The target is a DUF1292 domain-containing protein from Paenibacillus.

Target sequence: MSPQRGTKLKEKYGKFIELTSGDGSETAYRIMSEFQLGEHYYAALQSEAMREEGEVEMLRLVVGGEELQLENIESDEEWETAAEAYDTLCFDEHDS

Starting minibinder sequence: HLPYSEELRRAERESKELLEELRRQGFNATGGIRRLKNGRVRITVLASRDGKLYAYIFPARLEQ

Every structure and binding effect described here is a computed prediction rather than a measurement.

If you tried R40E in the binder's second strand, what predicted effect on binding would you anticipate? The parent, meaning the best design so far, is for now the starting sequence. It has no reliable placement on the target, so its contacts are unknown.

Result: A predicted decline, and the variant is also not reliably placed. The target is rich in acidic residues, so turning a positive charge negative may add repulsion.

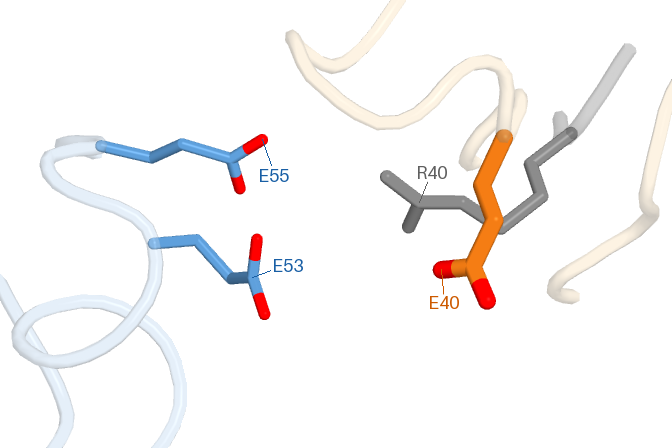
R40E near target E53 and E55, with the old side chain in gray, the new one in orange and target residues in blue. These views use one predicted model apiece and draw its polar contacts as dashes; a bond that most other predictions lack is treated as absent in the text.

Would S48V, which puts a nonpolar side chain in place of a second-strand serine, be expected to bind better or worse than the parent?

Result: Worse, by prediction. Losing a polar group may matter, but the docking is too uncertain to show why.

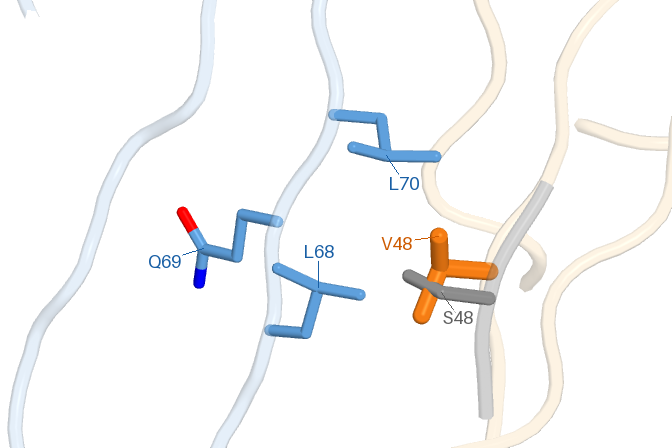
S48V beside target L68, Q69 and L70.

Would R34I, in the binder's first strand, tighten or loosen the modelled grip on the target?

Result: Loosen it, in the model. There is still no dependable arrangement, though removing a positive charge plausibly weakens attraction to this acidic protein.

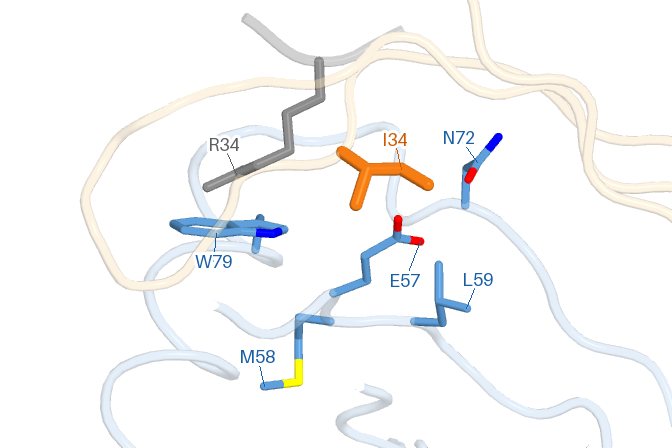
R34I with target E57, M58, L59, N72 and W79.

What is the predicted binding outcome of S48Q, which gives the second strand a longer polar side chain?

Result: No meaningful shift is predicted, and placement stays uncertain. Glutamine is tolerated where valine is not, suggesting that polarity matters more than size here. Ties, like losses, leave the parent unchanged.

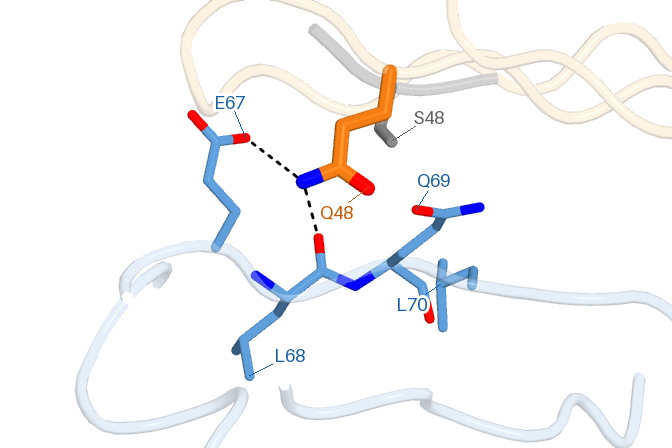
S48Q beside target E67, L68, Q69 and L70.

If you tried R49V, removing an arginine from the second strand, what would you expect for binding?

Result: Essentially no predicted change. With the docking unresolved, no contacts explain this, but it appears that not every positive charge contributes equally.

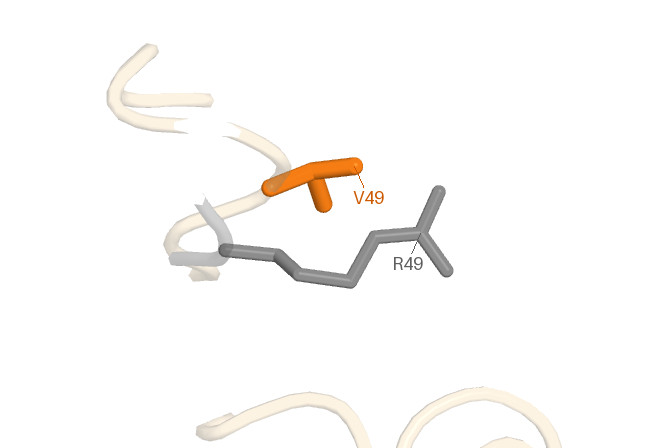
R49V with the parent laid onto the variant's pose and no target residue near enough to draw.

Would R42D, a charge reversal in the same strand, be expected to bind better or worse than the parent?

Result: Worse, by prediction, again without a settled position on the target. As with R40E, repulsion from the acidic surface is a reasonable guess.

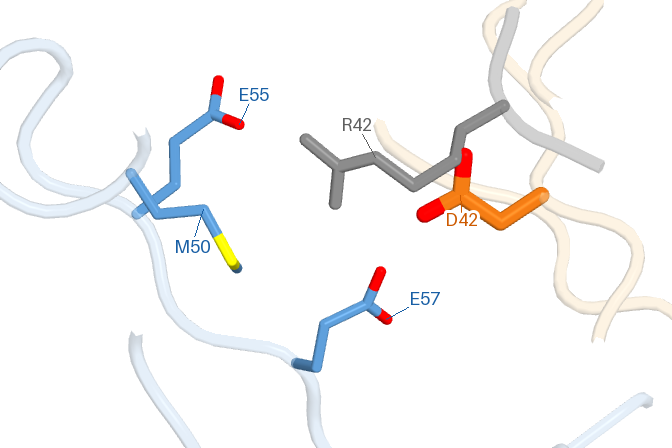
R42D near target M50, E55 and E57.

Would T30L, which trades a first-strand threonine for leucine, tighten or loosen the modelled grip?

Result: The modelled grip loosens. No contacts can be trusted in either design, but the position may need threonine's small size or its hydroxyl.

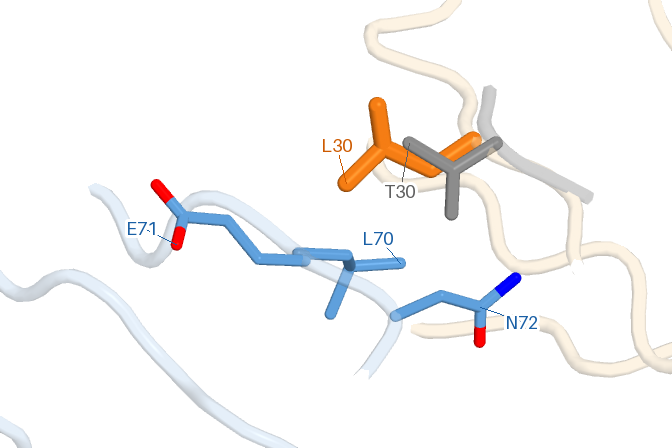
T30L beside target L70, E71 and N72.

What is the predicted binding outcome of G31L, which adds a side chain at a first-strand glycine?

Result: A predicted improvement, and G31L is carried forward. The binder now takes a defined position on the target, although L31 only grazes target N72 and E74. So little contact hardly explains the gain. More likely, replacing flexible glycine steadies the strand in a shape that fits the target.

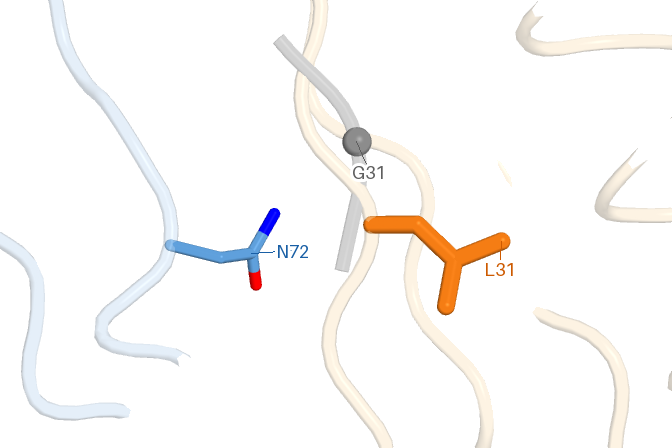
G31L next to target N72.

If you tried T30E in this new parent, what would you anticipate? Binder T30 rests against target E71 and hydrogen bonds with N72, using both backbone and side-chain groups.

Result: A decline in predicted binding, and the defined placement is lost. Since leucine also fares worse here, the likely need is a short side chain with a hydroxyl for target N72. Glutamate may additionally be repelled by target E71.

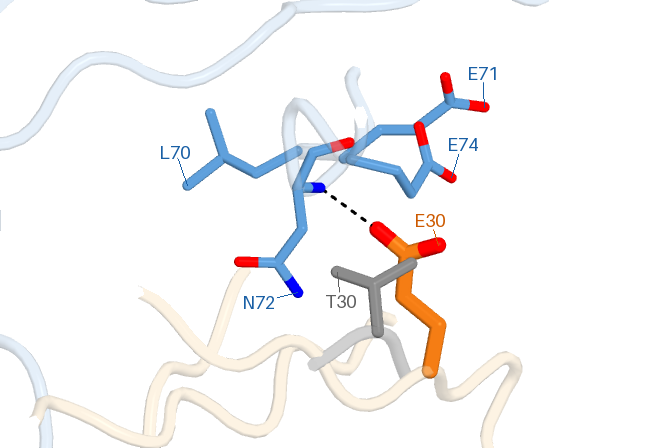
T30E with target L70, E71, N72 and E74.

Would L36K be expected to bind better or worse than the parent? Binder L36, in the first strand, lies against target E55.

Result: Worse, by prediction, and the variant no longer docks reliably. Lysine might seem a natural partner for glutamate, but leucine's packing, or its support of the binder's fold, may be worth more than the added charge.

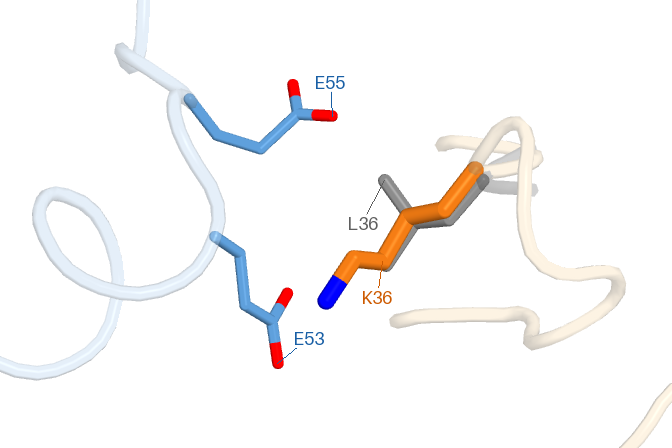
L36K near target E53 and E55, with the variant laid onto the parent's pose.

Would V45L tighten or loosen the modelled grip? Binder V45, in the second strand, makes only glancing contact with target N72.

Result: Loosen it, in the model, and the placement becomes uncertain. That faint contact offers little explanation. Valine, branched close to the backbone, may simply suit the strand better.

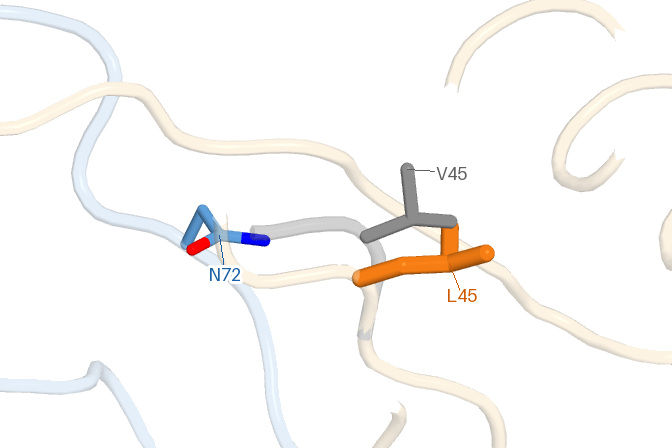
V45L next to target N72.

What is the predicted binding outcome of L53F? Binder L53, in the third strand, sits against target L19 and L70, and its backbone hydrogen bonds to that of target T20.

Result: A predicted improvement, so L53F joins G31L in the parent. F53 keeps those contacts and also reaches target Y13, L68 and Q69, probably because the larger ring fills this mostly hydrophobic patch better.

Elsewhere, binder N28 gains a hydrogen bond to target E71, while binder S48 meets target Q69 and bonds to the backbone of L70. The salt bridge from binder R34 to target D76 is lost, as is the packing of binder L46 against target L70.

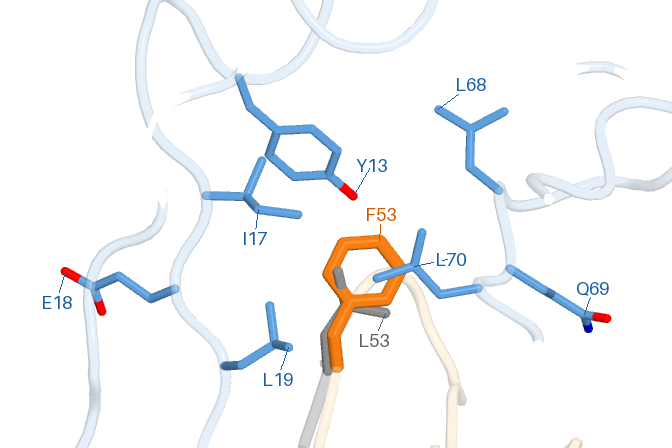
L53F among target Y13, I17, E18, L19, L68, Q69 and L70.

If you tried N28E, what would you expect for binding? Binder N28, in the first strand, hydrogen bonds to target Q69 and E71 and also leans on Q69.

Result: A predicted decline. E28 still touches target Q69 but loses the hydrogen bonds, probably because glutamate lacks asparagine's donor group and repels target E71. Contacts gained elsewhere do not compensate: the backbone of binder G32 bonds to target N72, and binder R34 and R42 form salt bridges with target D76 and E55, respectively.

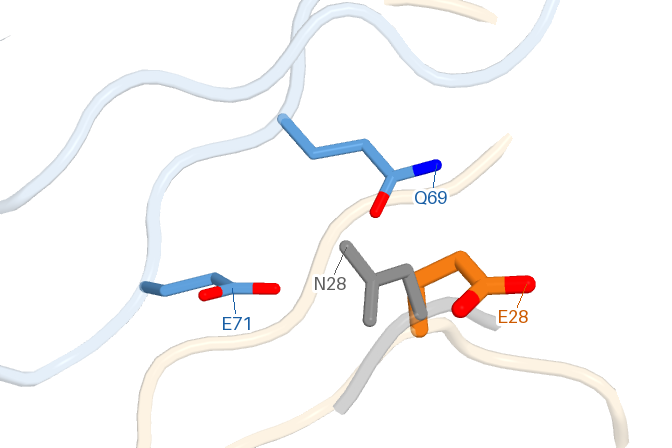
N28E beside target Q69 and E71.

Would D50Y be expected to bind better or worse than the parent? Binder D50 sits in a loop and just brushes target E67.

Result: Neither; the prediction is about the same, and the change is not kept. Y50 is equally marginal against target E67, so its ring seems to find little to cover. Binder R40 and R42 gain salt bridges with target E55, and binder L46 regains target L70, without a clear net benefit.

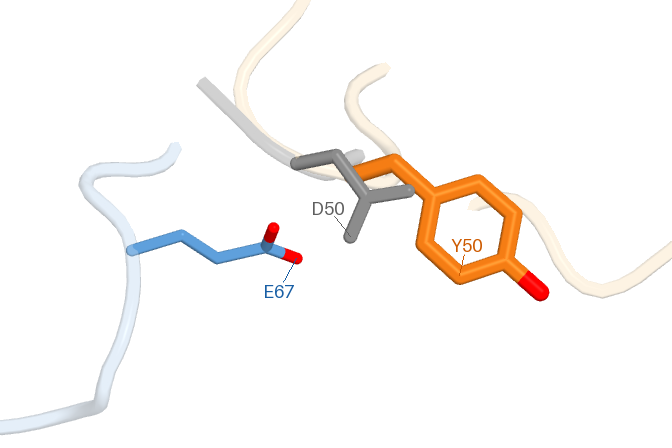
D50Y next to target E67.

Would L46I tighten or loosen the modelled grip? Binder L46, in the second strand, presses against target L59, E71 and N72.

Result: Tighten it, in the model, and L46I enters the parent. I46 keeps target L59 and N72 but contacts L70 in place of E71. Moving the branch point appears to bring this nonpolar side chain against a better-matched neighbor, and it may also favor the strand's shape.

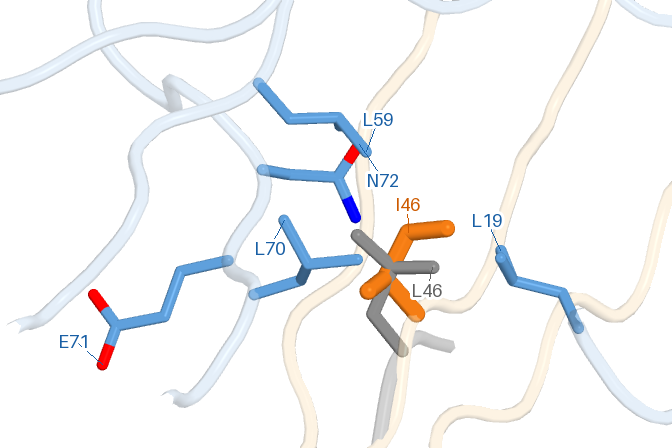
L46I among target L19, L59, L70, E71 and N72.

What is the predicted binding outcome of S48T? Binder S48 now lies against target Q69 and hydrogen bonds to the backbone of target L70.

Result: No meaningful predicted shift, so serine stays. T48 makes the same contacts, presumably because it retains a hydroxyl. Together with the valine and glutamine variants of the starting design, this suggests a preference for a side chain able to hydrogen bond.

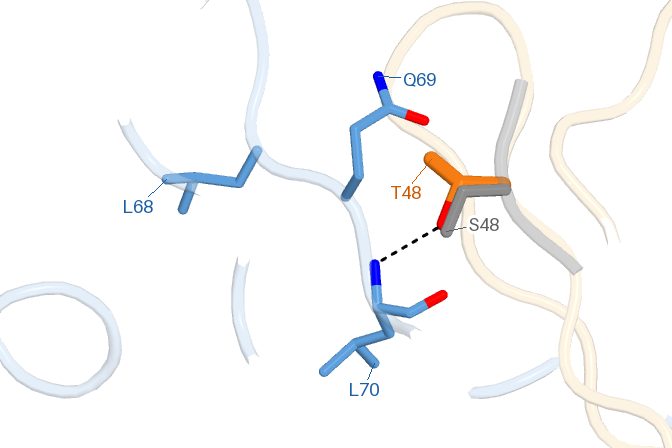
S48T beside target L68, Q69 and L70.

If you tried P59Y in the third strand, what would you anticipate? Binder P59 has no consistent contact with the target.

Result: Essentially no change in predicted binding, and proline stays. Tyrosine finds no lasting partner either, so the position probably lies outside the working interface.

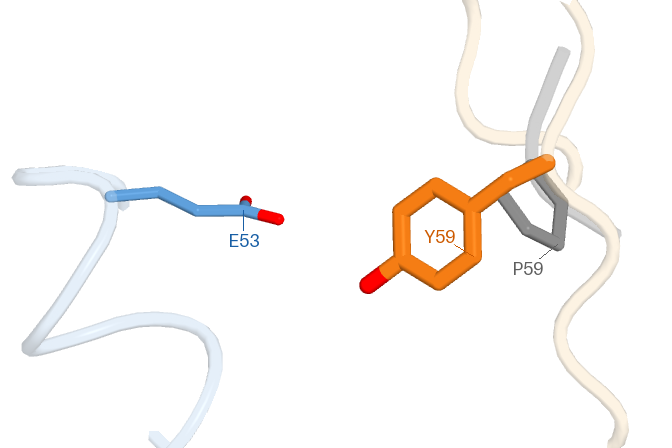
P59Y with target E53.

Would I33V be expected to bind better or worse than the parent? Binder I33 is in the first strand and does not steadily touch the target.

Result: About the same, by prediction, and the parent stands. V33 is likewise unengaged, and its similar branching probably preserves the strand.

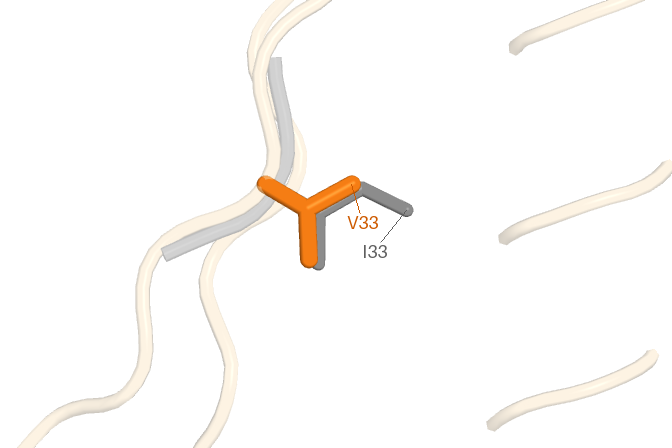
I33V, with no target residue near enough to draw.

Would R42T tighten or loosen the modelled grip? Binder R42, in the second strand, forms a salt bridge with target E57.

Result: The modelled grip loosens, so arginine stays. T42 loses the bridge and makes no persistent target contact. With both aspartate and neutral threonine faring worse, the position likely needs arginine's reach and positive charge.

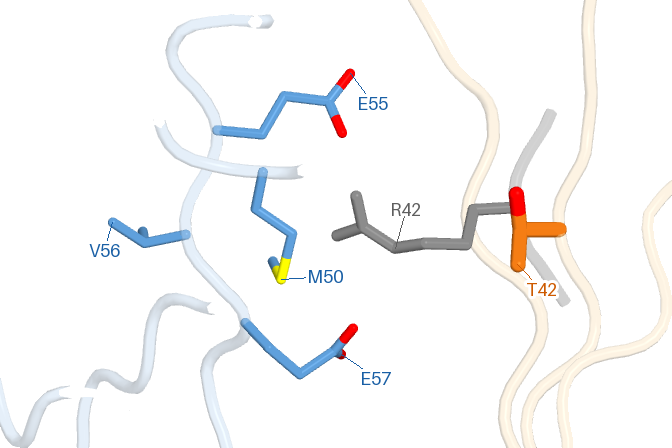
R42T near target M50, E55, V56 and E57.

The best design overall is G31L/L46I/L53F. It is predicted to bind far better than the starting design, and its interface is modelled with confidence.

Final sequence: HLPYSEELRRAERESKELLEELRRQGFNATLGIRRLKNGRVRITVIASRDGKFYAYIFPARLEQ

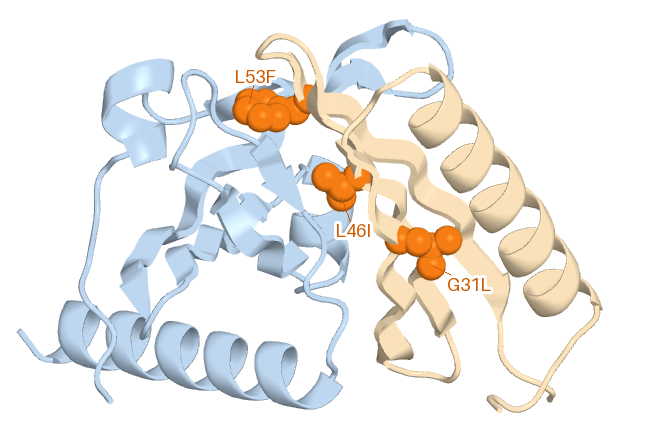
The whole final complex, with the target in pale blue, the binder in pale orange and the G31L/L46I/L53F side chains as orange spheres.

Against this target, the predictions favor a binder sheet that fits nonpolar side chains onto the target's hydrophobic patch. Binder position 53 does better with an aromatic ring, which covers target Y13, I17, L19, L68, Q69 and L70. Position 46 prefers isoleucine to leucine against target L59, L70 and N72. Alongside, binder Y54, A55 and Y56 rest on target T20, L19 and G22, respectively, while the backbones of binder F53 and A55 pair with that of target T20. Leucine at binder position 31 and valine at 45 seem to help mainly by supporting the sheet.

Around that patch, the predictions favor compact polar side chains: binder N28 for target Q69 and E71, binder T30 for target N72, and serine or threonine at binder position 48 for the backbone of target L70. The backbone of binder T44 also bonds to target N72. Arginines serve the acidic surroundings, with binder R34, R40 and R42 bridging to target D76, E53 and E57, respectively, in the final model. R34 also lies against target W79 and bonds to the backbone of I73.

The predictions argue against removing those arginines, placing acidic residues at binder positions 28, 30, 40 or 42, or making positions 30 and 48 nonpolar. Extra positive charge is no automatic gain, as L36K suggests, and the changes tried at binder positions 33, 49, 50 and 59 make little predicted difference.